# Mutating a minibinder against a bacterial transcriptional regulator

Target, a bacterial transcriptional regulator: MFTIDDLYFSNVPRKLACARSIYEKAGATLLDMPGMREKLSHITLLASRLQEQMAAMGMFSLCTACGEKNGGGCCSAFMANETDAVQLLLNLLLGIEIKPQRDDLLECCYLGSHGCIFRVKPIFCLNYNCHHILKNAEKKIIRDLELCASAVLQEQTIVENLLLEQVVAR

Starting minibinder: MTEEEKERMREKYIEEGRENVAELVDDEEMMRFLNAIFLVLFGKGFEPEEIFEILYEISDEAHDVVDEYEESLQ

The two are predicted to dock like this:
């Protein structure tokens, strides 16, 4: 069991080590919790719908161009540190192999050559609505994006609370 | 979260907010930063009133932006 400090207040390497340790020791048990597999399947569907909406809006091209211009854009080392161990554990349970992709101290270490490695983005990143999107997209399309993101957030929060209750030492 | 854990989380976001807010150069960047903090804390079980107190502590210079953000949620 790990403390709240280990899970939320430690550095990136420690948070990742905690998440990996929990996954190795308890991953199968967590997947077998009542309702957990259904919630993970549901969040995967919601994340896929969000991904489709983002693709339809051209967001990946805009985010790539923005990141290249400023050496990071909104994907910074700060954002990597905001990714708590419970969110890392969620992505491990979803089958994502989590390895740091870079070590430049300016950009998020989870930003790979094909974009963010996470299937379900951390809460902080998920709701970071970009000015370029808000300025260029139709209001209906922005609303649809917000609804997709809200659905992921709601399910992500539920799953986070369930995982935290099982893994935190108090 | 326990009340003690919420206090640790409050201290974390005030400290990180203060460290990062000095690098934000316009109100739109500030609003996006504050919105992200709000949603994280809300998911941890903070009440909106508690969250706005935290946002005000991040920067005296951001108070107009925090007021605008709070208004947009009404």
């Amino acid at each position: 069991m790990f403390t709240i400090d280990d899970l939320y207040f430690s550095n990136v390497p420690r948070k990742l080590a905690c998440a990996r340790s929990i996954y190795e020791k308890a991953g199968a048990t967590l997947l077998d919790m009542p309702g957990m597999r259904e919630k993970l399947s549901h969040i995967t569907l919601l994340a896929s719908r969000l991904q489709e909406q983002m693709a339809a809006m051209g967001m990946f091209s805009l985010c790539t161009a923005c990141g290249e211009k400023n050496g990071g854009g909104c994907c910074s080392a700060f954002m990597a540190n905001e990714t708590d161990a419970v969110q890392l554990l969620l992505n491990l349970l979803l089958g994502i192999e989590i390895k740091p992709q870079r070590d430049d101290l300016l950009e998020c270490c989870y930003l790979g050559s094909h974009g963010c490695i996470f299937r379900v983005k951390p809460i902080f990143c998920l709701n970071y609505n970009c000015h370029h999107i808000l300025k260029n997209a139709e209001k209906k399309i922005i609303r649809d994006l917000e609804l997709c993101a809200s659905a992921v957030l709601q399910e992500q929060t539920i799953v986070e609370n369930l995982l935290l209750e099982q893994v935190v030492a108090r | 979260m326990t009340e003690e854990e919420k206090e640790r989380m409050r201290e974390k976001y005030i400290e990180e907010g203060r460290e990062n807010v000095a690098e934000l150069v316009d109100d739109e960047e500030m609003m996006r930063f504050l919105n992200a903090i709000f949603l994280v804390l809300f998911g941890k079980g903070f009440e909106p009133e508690e969250i706005f107190e935290i946002l005000y502590e991040i920067s005296d210079e951001a108070h107009d932006v925090v007021d605008e953000y709070e208004e947009s949620l009404q």

All structures and binding changes here are computed predictions, not experimental observations.

## Helix 2 and the contact with target Glu82

What is the predicted binding outcome of E28D+I37M+L39S+K44E? A large reduction, so the starting design remains the parent, the best design so far. Binder Ile37 and Leu39 rest against target Phe124 and Asn127, while Lys44 lies against target Tyr8 and pairs with Glu160. The mutant has no reliable placement. Putting an acid beside Glu160 plausibly causes repulsion, though the other mutations may contribute.

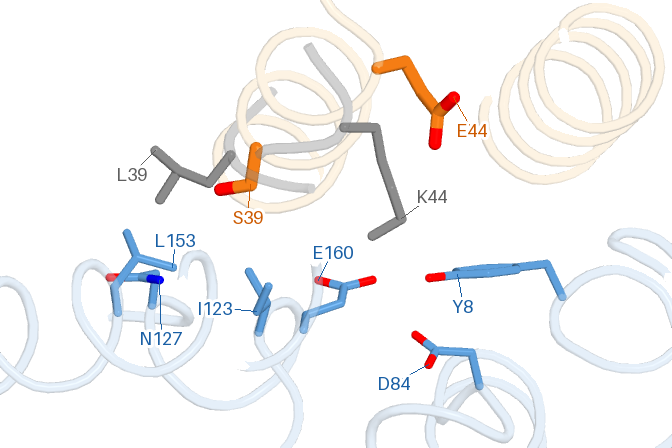
L39S and K44E overlaid on the parent's pose near target Asn127, Tyr8 and Glu160, with old side chains gray, new ones orange and target residues blue. These views use one predicted model apiece and draw its polar contacts as dashes; only those that persist from model to model count as bonds in the text.

Does Y13F+R32V+A36V+V40T improve predicted binding, or is it a liability? It is a liability. In the parent, Tyr13 on helix 1 hydrogen-bonds to target Glu82, Arg32 grazes Asn129, and Ala36 and Val40 cover Phe124. Lost hydrogen bonding or crowding at Phe124 could matter, but the mutant's position is too uncertain to tell.

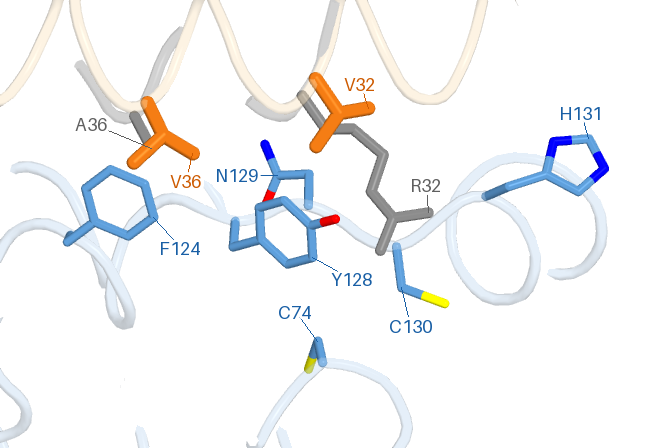
R32V and A36V overlaid on the parent's pose near target Phe124, Tyr128 and Asn129.

Does binding get worse or better with Y13F alone? Worse, the prediction says, and the docking becomes uncertain. Phenylalanine keeps the ring but lacks the hydroxyl that bonds to target Glu82. That hydrogen bond therefore seems important, and its loss could also account for the previous result.

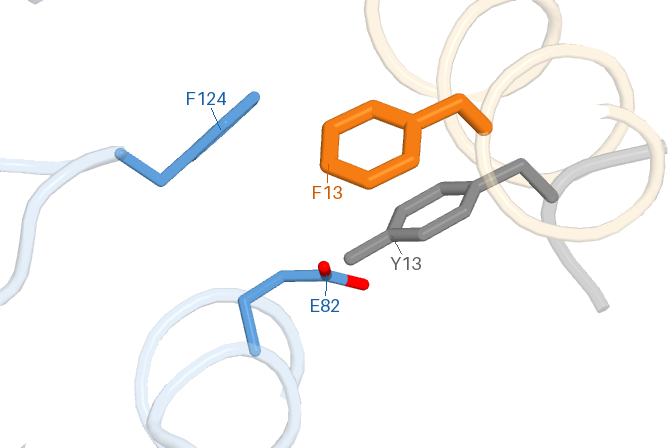
Y13F beside target Glu82 and Phe124.

## Charge and packing along both helices

Is binding preserved in R8E+K12D+Y13N+G43A? No, it is predicted to fall sharply, with no dependable pose. Binder Arg8 and Lys12 form salt bridges with target Asp5 and Glu82, so acids here probably turn attraction into repulsion. Asn13 is also much shorter than the tyrosine that reaches Glu82, and Ala43 adds a methyl where glycine skims target Thr157 and Asn161.

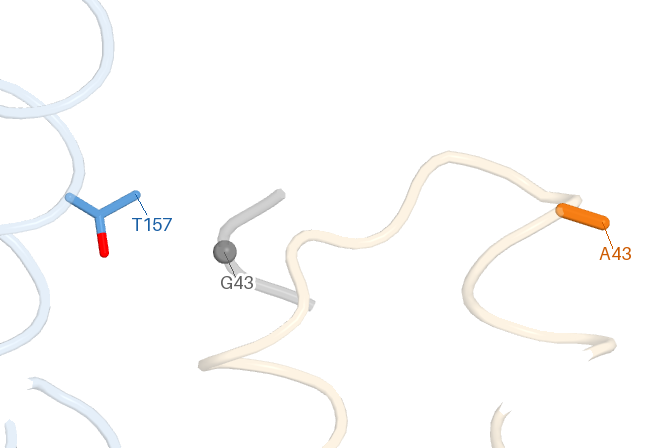
G43A overlaid on the parent's pose near target Thr157.

What is the expected binding outcome of R8H+E28Q+L39Y+V40A? A reduction, and an unresolved binding mode. Histidine is shorter than Arg8 and mostly uncharged, a poorer partner for target Asp5. Alanine offers less surface than Val40 to target Ile123 and Phe124, while Tyr39 adds bulk by Asn127. Any of these may be responsible; binder Glu28 has no stable contact to lose.

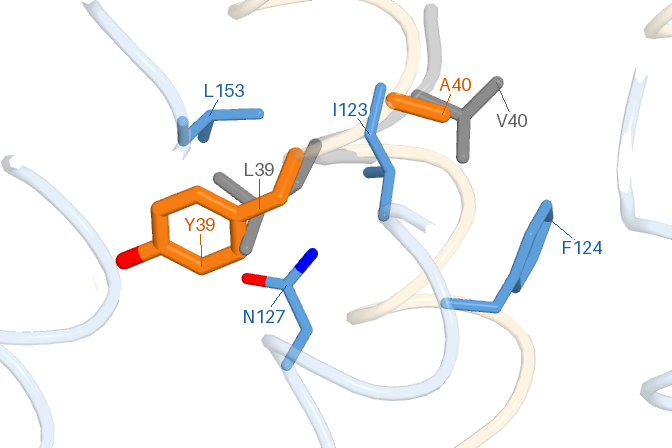
L39Y and V40A near target Ile123, Phe124 and Asn127.

Does R32L+N35R+I37Y+V40L help binding or hurt it? It is predicted to hurt badly. Binder Arg32 and Asn35 only brush target Asn129 and Asn127, whereas Ile37 and Val40 sit against Phe124. Enlarging both may overfill that patch, although without a trustworthy pose this remains a guess.

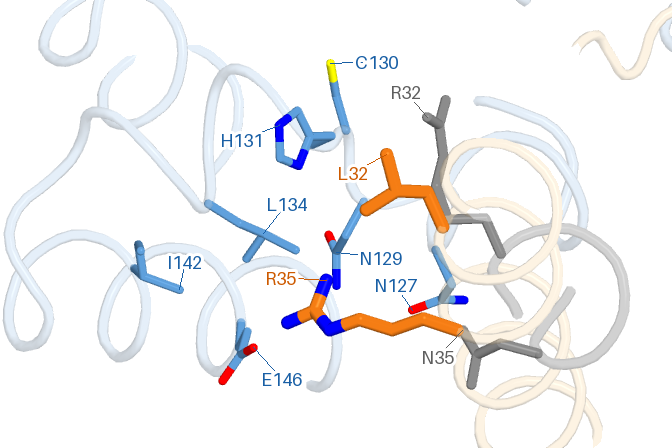
R32L and N35R overlaid on the parent's pose near target Asn127, Asn129 and His131.

Is binding likely to be worse or better with E5L+R8K+K12L+E28D? Much worse, according to the model, which cannot place the mutant firmly. Leucines cannot reproduce the salt bridges from binder Glu5 to target Arg170 and from binder Lys12 to target Glu82. Lys8 keeps its charge but has less reach toward target Asp5. The combined loss of pairing is a plausible cause.

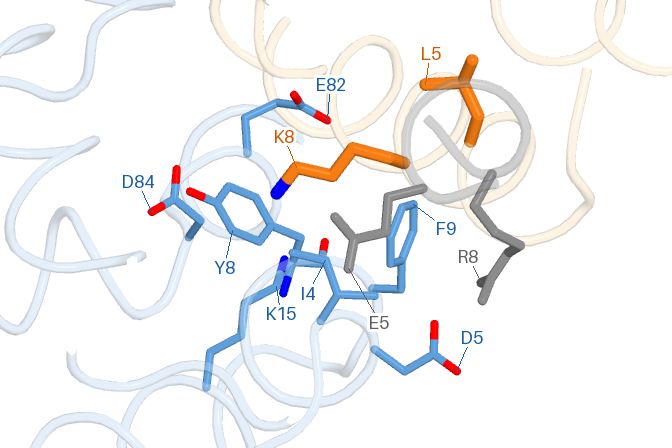
E5L and R8K overlaid on the parent's pose near target Ile4, Asp5 and Phe9.

Does R8F+E16Q+G43E+K44A preserve binding? No, a large loss is predicted, and no clear pose emerges. Binder Glu16 touches target Phe78 and lies near the like-charged Glu82, so neutralizing it looks reasonable. However, the mutant also gives up the bridges from Arg8 to target Asp5 and from Lys44 to Glu160, and adds an acid next to position 44. These costs could hide any benefit.

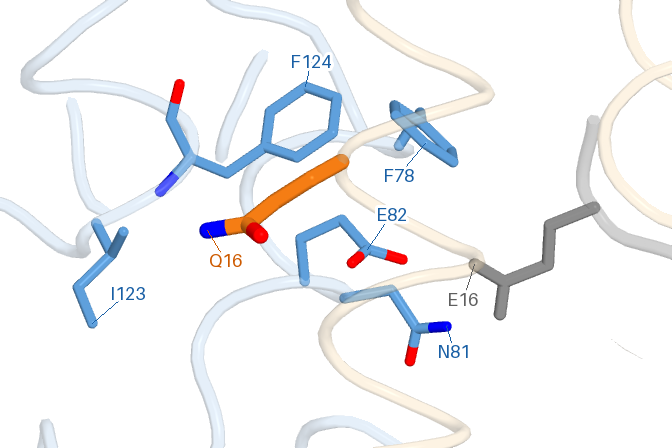
E16Q overlaid on the parent's pose near target Phe78 and Glu82.

## Target Tyr8, Phe9 and the wider aromatic surface

What is the predicted binding outcome of M9F? An improvement, and this mutant becomes the parent. Binder residue 9, on helix 1, nestles against target Tyr8 and Phe9 both before and after. Since the partners are unchanged, the gain probably comes from a broad, rigid ring fitting them better than flexible methionine does.

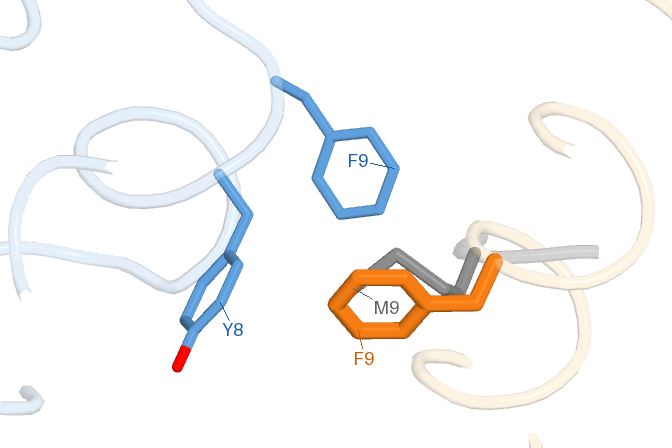
M9F against target Tyr8 and Phe9.

Does E5L+K12R+E28F+A36R improve binding, or is it a liability? It is predicted to be a severe liability, leaving the pose in doubt. Binder Glu5 again gives up its pairing with target Arg170, and a long arginine replaces Ala36, which is tucked against Phe124 and Asn127. Both look more disruptive than Arg12, which stays positive, or Phe28, at a site that only grazes target Leu134.

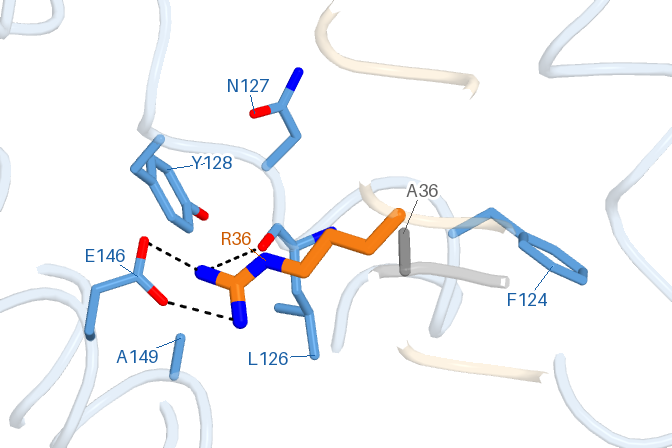
A36R near target Phe124, Asn127 and Tyr128.

Does binding get worse or better with F9W+K12Y+E16V+V40T? Better, the model suggests, so all four mutations carry forward. Binder Trp9 keeps the same aromatic partners. Tyr12 still touches target Phe9 and replaces lysine's salt bridge to Glu82 with packing and a hydrogen bond. Val16 stays against target Phe78 while removing a negative charge near Glu82. Thr40 leaves target Ile123, keeps Phe124 and hydrogen-bonds to Asn127.

Elsewhere, binder Arg32 gains hydrogen bonds to target Tyr128 and His131, and Ala36 meets Tyr128. Binder Lys44 loses target Tyr8 and Glu160, so those contacts appear dispensable here. No single mutation can take the credit.

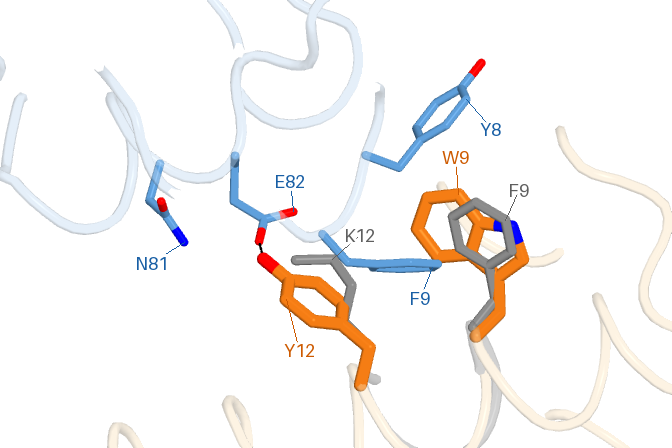
K12Y and F9W near target Tyr8, Phe9 and Glu82.

Is binding preserved in W9F+L39G+E61N+A62N? Preserved and improved, in the prediction, making this the new parent. The restored binder Phe9 contacts target Tyr8 and Phe9, as tryptophan did. Gly39 has only a fringe contact with target Asn127, but binder Asn35 now hydrogen-bonds to that residue's backbone, perhaps because removing leucine makes room. Lys44 regains target Tyr8 and Glu160, while Thr40 loses Phe124 and Asn127, and Arg32 loses its bond to His131. Binder loop residues 61 and 62 stay off the interface, so contacts reveal no role for them.

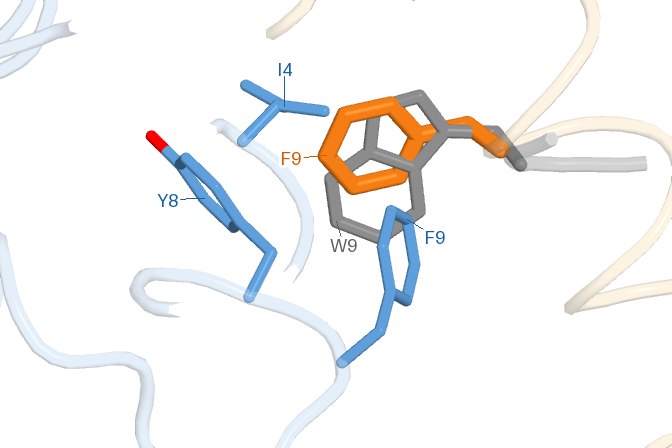
W9F near target Ile4, Tyr8 and Phe9.

## The contacts around target Asn129, Arg170 and Glu82

What is the expected binding outcome of E5T+F9N+R32H+G39Q? A steep reduction, with no credible pose. In this parent, Arg32 lies along target Tyr128, Asn129, His131 and Leu134 and bonds to the Asn129 backbone, a span histidine is unlikely to match. The mutant also removes binder Glu5's charge and the ring at position 9, and refills position 39, so the cause cannot be singled out.

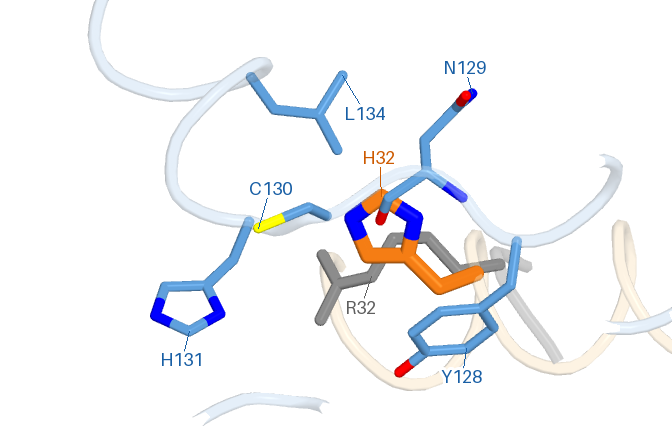
R32H overlaid on the parent's pose near target Tyr128, Asn129, His131 and Leu134.

Is E5N a help to binding or a liability? It is a major predicted liability, and the placement becomes unreliable. Binder Glu5 leans on target Ile4 and Arg170 and forms a salt bridge with the latter. Asparagine is shorter and neutral, which suggests that charge and reach matter here. Every mutant carrying Leu5 or Thr5 fits that reading.

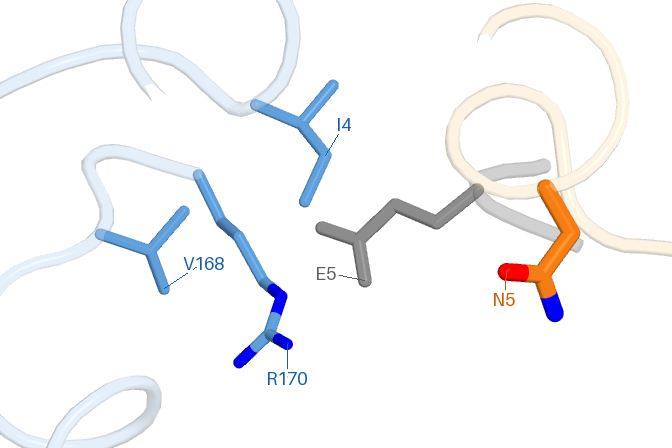
E5N overlaid on the parent's pose near target Ile4, Val168 and Arg170.

Does binding get worse or better with Y13R? Far worse, by prediction, with no settled pose. Binder Tyr13 hydrogen-bonds to target Glu82 and fits against both Glu82 and Phe124. Arginine could in principle pair with the acid, but lacks the aromatic ring. Taken with Y13F, this suggests the site needs ring and hydroxyl together.

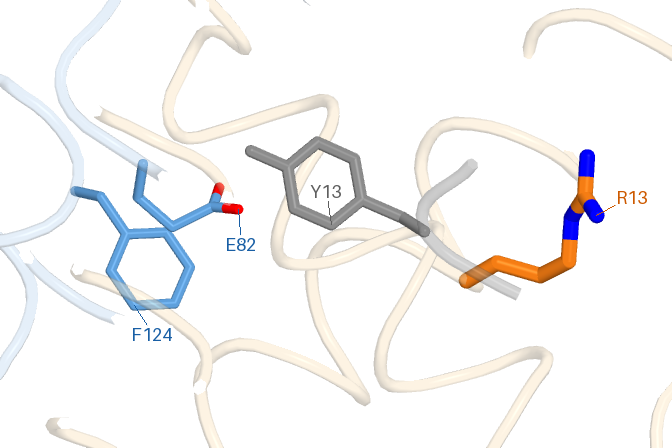
Y13R beside target Glu82 and Phe124.

## What the target wants from a binder

The best design overall, predicted to bind far better than the start and with a confidently modelled interface, carries M9F+K12Y+E16V+L39G+V40T+E61N+A62N: MTEEEKERFREYYIEVGRENVAELVDDEEMMRFLNAIFGTLFGKGFEPEEIFEILYEISDNNHDVVDEYEESLQ

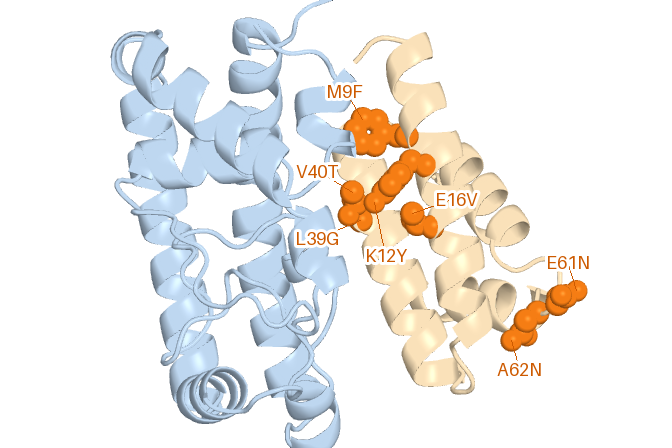
The final complex, with the target pale blue, the binder pale orange and side chains that differ from the start shown as orange spheres.

On binder helix 1, single mutations give the clearest evidence. The predictions favor Glu5 opposite target Arg170, an aromatic residue at position 9 against target Tyr8 and Phe9, and Tyr13 at target Glu82. Combined mutants also support Arg8 facing target Asp5, a second tyrosine at 12 and an uncharged residue at 16.

On helix 2, the evidence is less direct. The favored design covers target Phe124 with Phe33, Ala36 and Ile37, reaches the target backbone at Asn129 and Asn127 with Arg32 and Asn35, leaves position 39 small, and pairs Lys44 with target Glu160.

The predictions discourage neutralizing binder Glu5 or replacing Tyr13. More tentatively, they discourage acids facing target Asp5, Glu82 or Glu160, and extra bulk at binder positions 36, 37 and 40 beside target Phe124.